Client: The target is an archaeal Holliday junction resolvase.

Target sequence: MGKLKRGIAEEYLYKNKLQKSGNFVFRVAGSLSPADLIVVTKDKVKFIQVKYTKKKCYYFSRFDIEEWKNLKKLKEWNPNIEIEFVIIFKRGMGKKPRIVILRPSVDELPKKVEIPKD

Starting minibinder: SVAEFFRALREVYERNKDTMTLKQLALALYAYMMIAGLSLEELIREARRNGRREGFDPRLVEEIIEAVRRI

Modelled complex:
Amino acid sequence: MGKLKRGIAEEYLYKNKLQKSGNFVFRVAGSLSPADLIVVTKDKVKFIQVKYTKKKCYYFSRFDIEEWKNLKKLKEWNPNIEIEFVIIFKRGMGKKPRIVILRPSVDELPKKVEIPKD
Amino acid sequence: SVAEFFRALREVYERNKDTMTLKQLALALYAYMMIAGLSLEELIREARRNGRREGFDPRLVEEIIEAVRRI
């Protein structure tokens, strides 16, 4: 059984970064959770989905689109809820990953997201 | 699963007893309720069942439940 799935290390690093900012972060075990990370701040809850790729472009699947729509409904229902899609682009050994964050101001997901340029 | 969430919640709480507030515990439960599509009644039943299984103090569980109701 493969132990290290692609993106797990980057997800863990992102979780640690959030924890250092004084938030409580839950990484939900198992693939059945609708969100990869639950972040509890002083007065809000964030639902974060983490996507990972080694390519220079991330294409949003049919499931990604439906997931985004469902999470936006939660945000509309309760102002104490925030959502994010976080796309982590790994660039190779010794290089820092590039990160794109999509927040509720985005009405619909684009077809793809390209790795950010410097 | 519900059991996995409560295990994770216990682990986070145990590591952060001095700083984690009742409101933050309630927010975590509330978030899980909404993601899992549970009614409040279902959430309460699962909190009591899984809280006991994971070793939460029953008095703390009831306090968290009451805090959830105030959200």
């Amino acid at each position: 059984m493969g132990k290290l799935k692609r993106g797990i290390a980057e997800e863990y690093l992102y979780k640690n970064k959030l924890q250092k900012s004084g938030n409580f972060v839950f990484r939900v075990a198992g693939s059945l959770s609708p969100a990869d990370l639950i972040v509890v701040t002083k007065d809000k809850v964030k639902f974060i989905q983490v996507k990972y790729t080694k390519k220079k472009c991330y294409y949003f699947s049919r499931f990604d689109i439906e997931e985004w729509k469902n999470l936006k409904k939660l945000k509309e229902w309760n102002p104490n809820i925030e959502i994010e899609f976080v796309i982590i682009f790994k660039r190779g050994m010794g290089k820092k990953p590039r990160i794109v964050i999509l927040r509720p101001s985005v009405d619909e997901l684009p077809k793809k997201v390209e790795i950010p340029k410097d | 699963s519900v059991a996995e969430f409560f295990r994770a919640l216990r682990e986070v709480y145990e590591r952060n007893k001095d700083t984690m507030t009742l409101k933050q515990l309630a927010l975590a439960l509330y978030a899980y309720m909404m993601i899992a599509g549970l009614s409040l009644e279902e959430l309460i039943r699962e909190a009591r069942r899984n809280g006991r299984r994971e070793g939460f103090d029953p008095r703390l569980v009831e306090e968290i439940i009451e805090a959830v109701r105030r959200i």

Consultant: Every structure and outcome here comes from prediction rather than measurement.

Client: What does swapping binder lysine 23 to arginine do?

Consultant: Lys23, in the binder's second helix, only grazes target Asp43. The swap is predicted to be helpful and enters the parent sequence, the best design so far, on which each step builds. Arg23 has the same faint contact, so the contacts don't explain the gain.

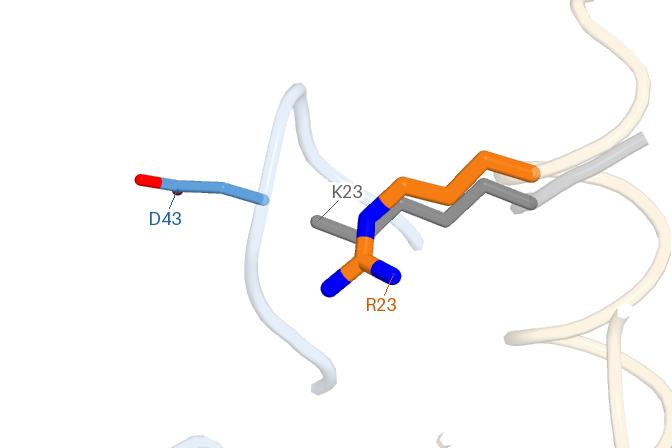
Lysine 23 to arginine beside target Asp43, with the old side chain gray, the new one orange and target residues blue. Only one of the repeated predictions is pictured each time, with dashes for its possible hydrogen bonds; the description keeps to bonds found in a majority of the models.

Client: What about glutamate 4 to lysine with alanine 28 to methionine?

Consultant: Glu4, in the first helix, brushes target Ala29, while Ala28, in the second, rests on target Phe26. The pair ranks lower and is dropped. The binder cannot be placed reliably; methionine may crowd a space suited to alanine, but the charge reversal could also matter.

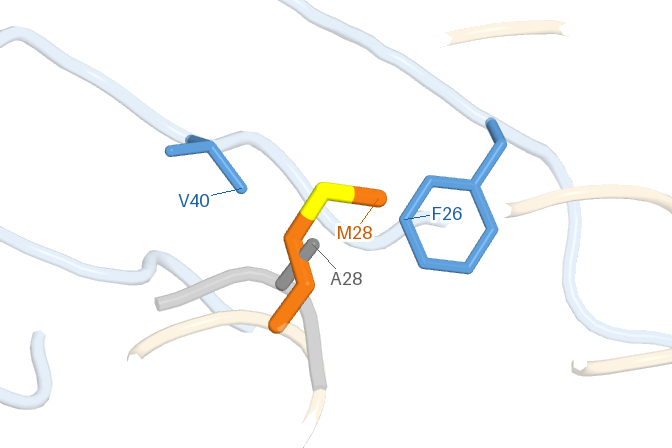
Alanine 28 to methionine, with target Phe26 and Val40.

Client: And glutamine 24 to tyrosine with isoleucine 35 to arginine?

Consultant: Both are in the second helix. Gln24 lies against target Phe24 and Val40 and hydrogen-bonds to the backbone of target Thr41. Ile35 meets target Ser33, Pro34, Ile38 and Phe47. This step is predicted to be severely damaging, and the parent sequence stands. No dependable pose emerges. Losing the amide's hydrogen bond and pushing a charge into a greasy patch are both plausible causes.

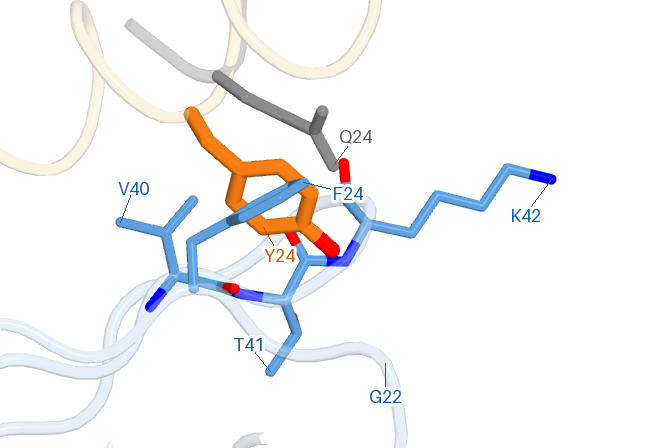
Glutamine 24 to tyrosine, overlaid on the earlier pose, with target Phe24, Val40 and Thr41.

Client: Suppose the only swap is isoleucine 35 to methionine.

Consultant: Ile35 starts in that same patch, and the swap is predicted to be harmless, without a gain, so isoleucine stays. Met35 trades target Phe47 for Val28 and keeps the other contacts, suggesting some freedom of shape for a hydrophobic residue.

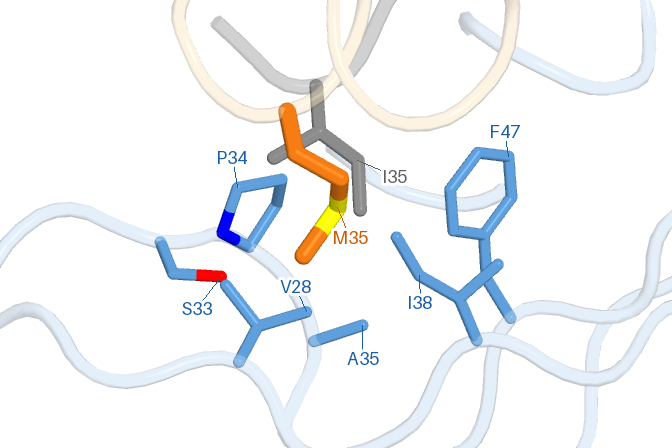
Isoleucine 35 to methionine among target Val28, Ser33, Pro34, Ile38 and Phe47.

Client: How do leucine 9 to arginine and valine 12 to tyrosine fare together?

Consultant: From the first helix, both residues cover target Phe26, and Val12 also reaches target Phe24. The swaps are predicted to impair binding and are left out. The pose is uncertain, but compact aliphatic side chains probably fit these rings better than a charged or bulky one.

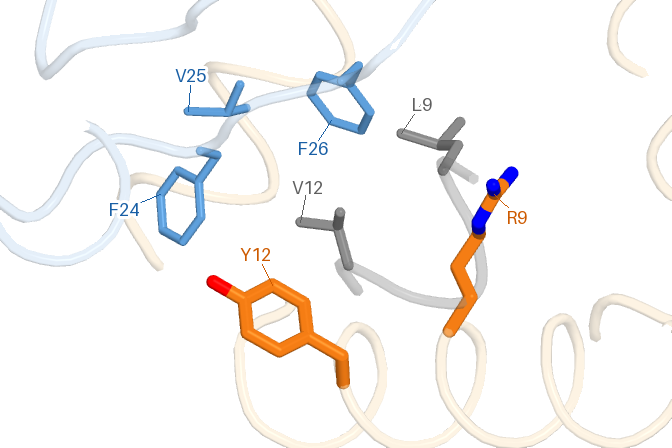
Leucine 9 to arginine and valine 12 to tyrosine, overlaid on the earlier pose, with target Phe24, Val25 and Phe26.

Client: What happens with phenylalanine 5 to tyrosine and alanine 31 to arginine?

Consultant: Phe5, in the first helix, leans on target Phe26. Ala31, in the second, nestles among target Ile38, Val45 and Phe47. The variant ranks far lower and is discarded. It has no trustworthy pose. A long, charged residue in that hydrophobic hollow is the likelier culprit, though tyrosine's added hydroxyl isn't tested separately.

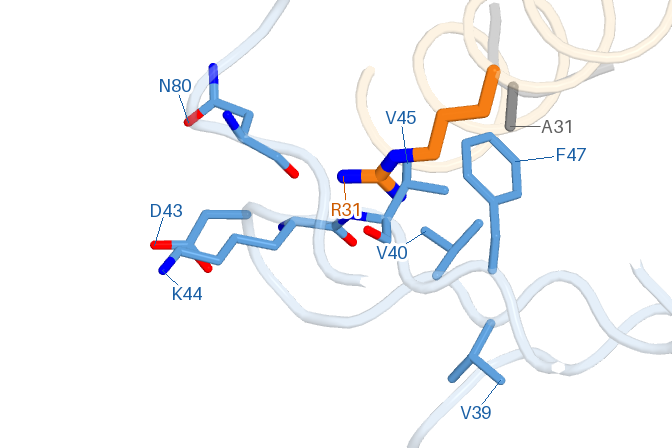
Alanine 31 to arginine, overlaid on the earlier pose, with target Val40, Val45 and Phe47.

Client: Consider glutamate 4 to aspartate with leucine 27 to methionine.

Consultant: Glu4 hardly reaches target Ala29, whereas Leu27, in the second helix, sits against target Asp43 and Val45. Together the swaps are predicted to destabilize the complex, so neither is kept. Both are conservative, and with no reliable placement, the cause is unclear.

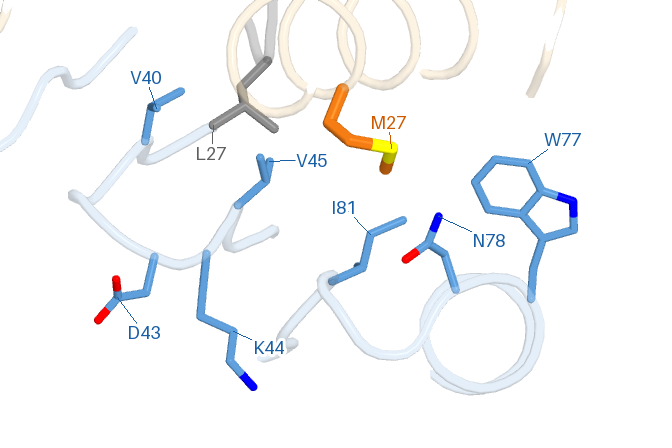
Leucine 27 to methionine near target Val40, Asp43 and Val45.

Client: What about glutamate 4 to glutamine with leucine 9 to glutamate?

Consultant: Glu4 is at the fringe by target Ala29, and Leu9 lies on target Phe26. This combination is predicted to be harmful, leaving the parent sequence as it is. The new contacts are uncertain, though a carboxylate against an aromatic ring would probably lose water without finding a polar partner.

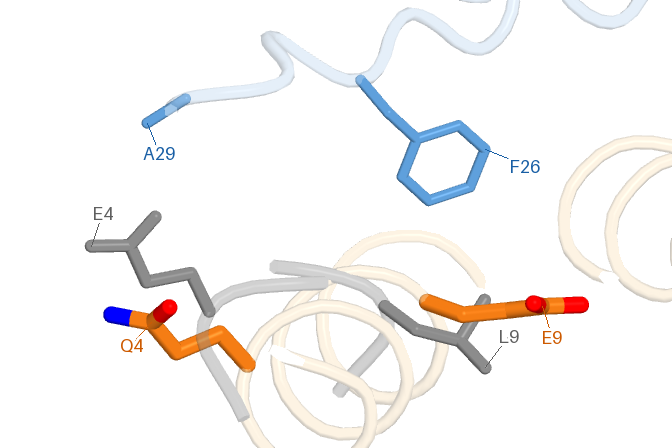
Glutamate 4 to glutamine and leucine 9 to glutamate, with target Phe26 and Ala29.

Client: And alanine 8 to glycine?

Consultant: Ala8, in the first helix, skims target Phe26. Glycine is predicted to be tolerated, ranking about level, and isn't adopted. It skims the same ring, so the methyl group seems to contribute little.

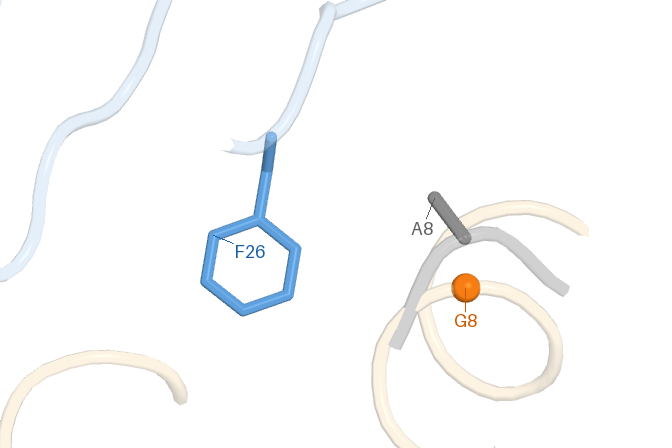
Alanine 8 to glycine beside target Phe26.

Client: What comes of changing arginine 23 to asparagine?

Consultant: Arg23 has only its glancing contact with target Asp43. The ranking hardly moves, and arginine remains. Asn23 grazes target Lys42 instead, while binder Met34 shifts from target Leu74 to Phe47. A positive charge appears unnecessary here.

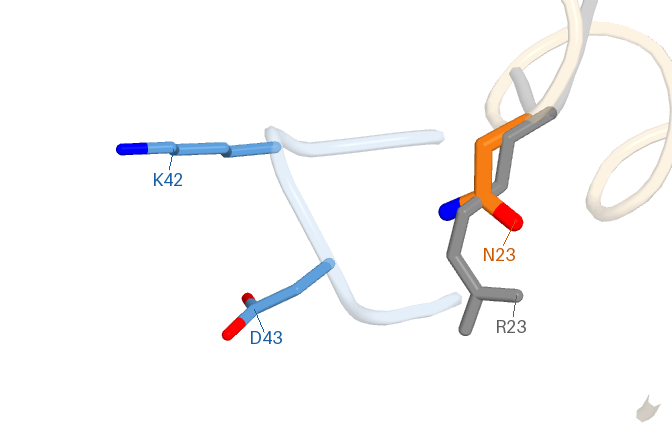
Arginine 23 to asparagine, with target Lys42 and Asp43.

Client: How about glutamine 24 to lysine with tyrosine 30 to histidine?

Consultant: Gln24 bonds to the target's Thr41 backbone and contacts its Phe24 and Val40. Tyr30, further along the second helix, rests against target Asn78 and hydrogen-bonds to it. The pair is predicted to impair binding greatly and is set aside. No pose is convincing; disrupting either polar contact could be responsible.

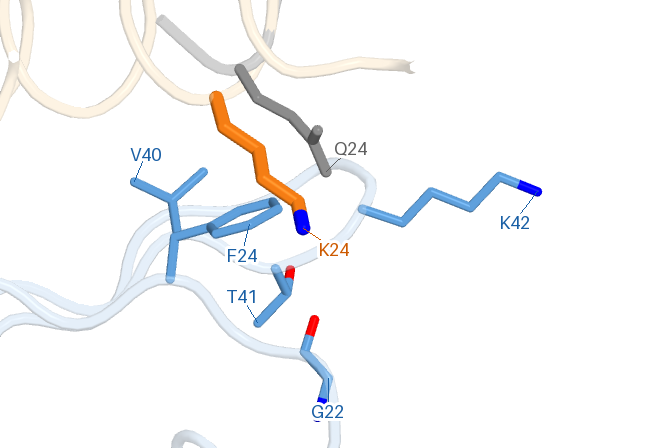
Glutamine 24 to lysine, overlaid on the earlier pose, with target Phe24, Val40 and Thr41.

Client: And tyrosine 30 to tryptophan with glycine 37 to tyrosine?

Consultant: Tyr30 has that bond to target Asn78, while Gly37, in the loop after the second helix, has no consistent partner. This step is predicted to stabilize the complex substantially, and both swaps join the parent sequence. Trp30 spreads over target Val45, Asn78, Asn80 and Ile81, and Tyr37 lightly touches target Leu32, Pro34 and Asn70. The broad indole may more than repay the lost hydrogen bond, but the credit can't be divided between the swaps.

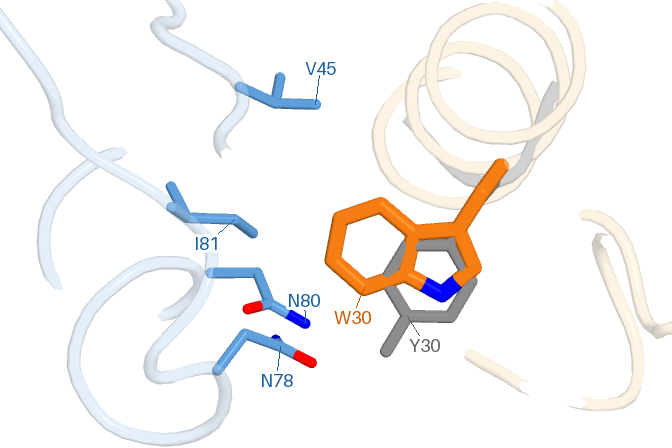
Tyrosine 30 to tryptophan among target Val45, Asn78, Asn80 and Ile81.

Client: What does leucine 27 to methionine do alongside methionine 34 to alanine?

Consultant: Leu27 now contacts target Val40, Asp43 and Val45, and Met34, late in the second helix, meets target Leu74. The variant ranks about the same and isn't carried forward. Met27 keeps those partners and adds target Lys44, while binder Ala34 and Trp30 both meet target Trp77. These contacts may offset the loss of target Leu74.

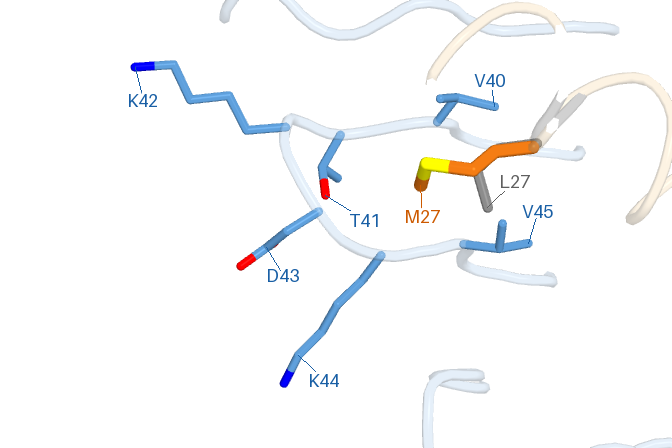
Leucine 27 to methionine, with target Val40, Asp43, Lys44 and Val45.

Client: What about alanine 8 to aspartate with methionine 34 to leucine?

Consultant: Ala8 just reaches target Phe26, and Met34 lies on target Leu74. The swaps are predicted to be advantageous, so the parent sequence takes both. Asp8 forms a salt bridge with target Lys15, presses on target Phe26 and hydrogen-bonds to the backbone of target Arg27. Leu34 contacts both Phe47 and Leu74 of the target. Polar anchoring, fuller hydrophobic packing or both could explain the gain.

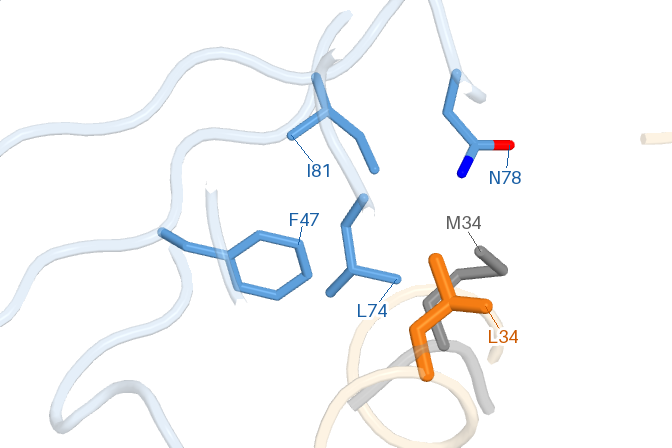
Methionine 34 to leucine among target Phe47, Leu74, Asn78 and Ile81.

Client: And aspartate 8 to histidine with glutamine 24 to lysine?

Consultant: Asp8 holds target Lys15, Phe26 and Arg27, and Gln24 holds target Phe24, Val40 and Thr41. The result ranks far lower and is rejected. In a shifted pose, His8 merely brushes target Gln19 and Val25, while Lys24 keeps its neighbors but bonds to the backbone of target Gly22. Binder Arg23 gains hydrogen bonds, yet Leu9 and Val12 leave target Phe26. The two original polar residues probably help keep the helices in register.

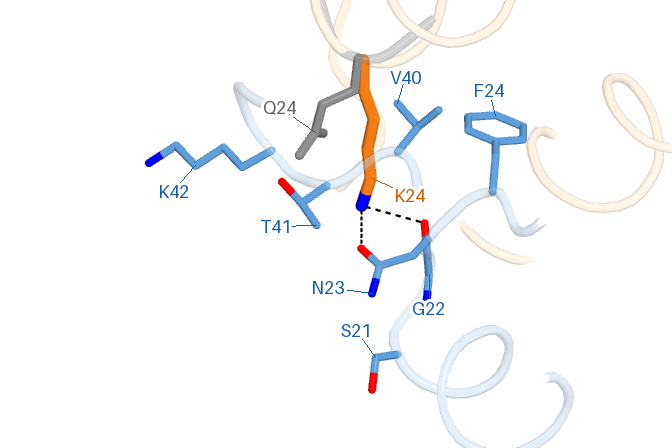
Glutamine 24 to lysine, with the old binder overlaid on the new pose, near target Gly22, Phe24, Val40 and Thr41.

Client: How does phenylalanine 5 to isoleucine do?

Consultant: Phe5 sits against target Phe26. Replacing it is predicted to be harmful, so it stays. Ile5 finds no lasting contact, and binder Tyr37 loses its packing against target Pro34. The shorter, branched side chain apparently lacks the ring's reach.

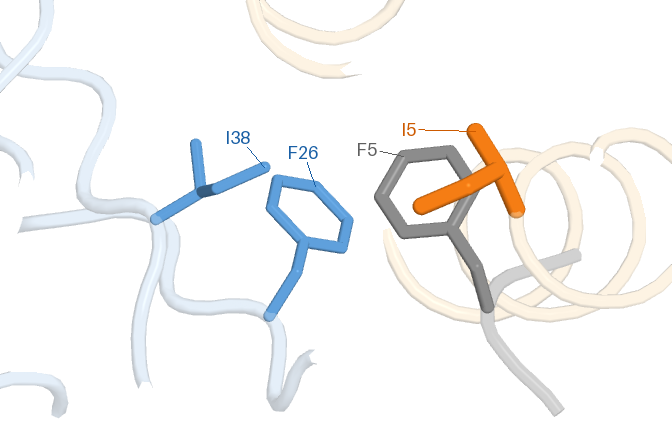
Phenylalanine 5 to isoleucine, with target Phe26 and Ile38.

Client: What about alanine 31 to valine?

Consultant: Ala31 is tucked among target Ile38, Val45 and Phe47. Valine is predicted to destabilize the complex sharply and isn't kept. Val31 touches target Phe26 in place of Phe47, and the pose shifts: binder Leu9 and Val12 lose target Phe26, and binder Asn16 loses target Phe24. The hollow seems too tight even for valine, which would also fit the earlier arginine result.

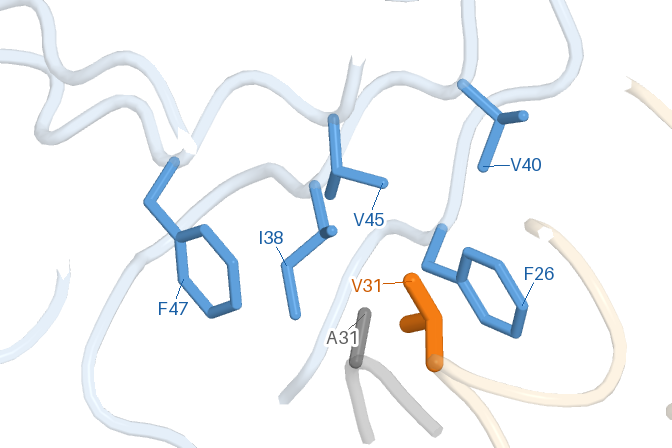
Alanine 31 to valine among target Phe26, Ile38, Val45 and Phe47.

Client: And leucine 9 to methionine with tryptophan 30 to phenylalanine?

Consultant: Leu9 covers target Phe26, and Trp30 spans target Val45, Asn78 and Ile81. This pair ranks lower, and the parent sequence is unchanged. Met9 retains its partner, but Phe30 only grazes target Asn78. That points to the smaller ring as the likely cause, without isolating it.

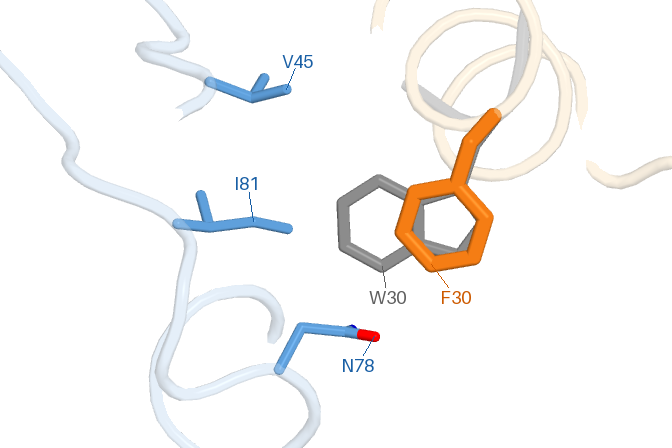
Tryptophan 30 to phenylalanine, with target Val45, Asn78 and Ile81.

Client: Which design is best overall?

Consultant: The one combining lysine 23 to arginine, tyrosine 30 to tryptophan, glycine 37 to tyrosine, alanine 8 to aspartate and methionine 34 to leucine. It ranks far higher than the start, and its interface is predicted with confidence.

Its sequence is: SVAEFFRDLREVYERNKDTMTLRQLALALWAYMLIAYLSLEELIREARRNGRREGFDPRLVEEIIEAVRRI

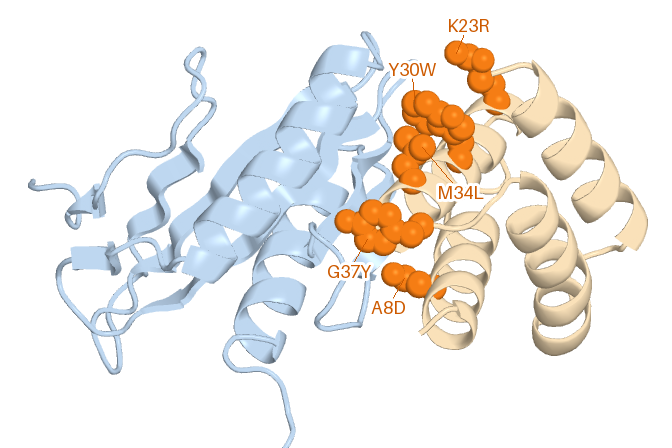
The final complex, with the target pale blue, the binder pale orange and side chains that differ from the start as orange spheres.

Client: So what does this target want from a binder?

Consultant: The predictions favor two helices covering the hydrophobic face of its strands. On the first, aromatic Phe5 and aliphatic Leu9 and Val12 gather around target Phe26. On the second, small residues suit the closest approach, clearly at Ala31 and possibly at Ala28. Hydrophobic Leu27, Leu34 and Ile35 allow some variation, while broad Trp30 covers target Val45, Asn78 and Ile81.

They also favor polar anchors beside that core: binder Gln24 to the target's Thr41 backbone, and binder Asp8 to its Lys15 side chain and Arg27 backbone. Support for these anchors, as for binder Trp30, Leu34 and Tyr37, comes from paired swaps. The predictions argue against enlarging binder position 31, shrinking the rings at 5 and 30, replacing Gln24, or putting a charge at 9, 31 or 35.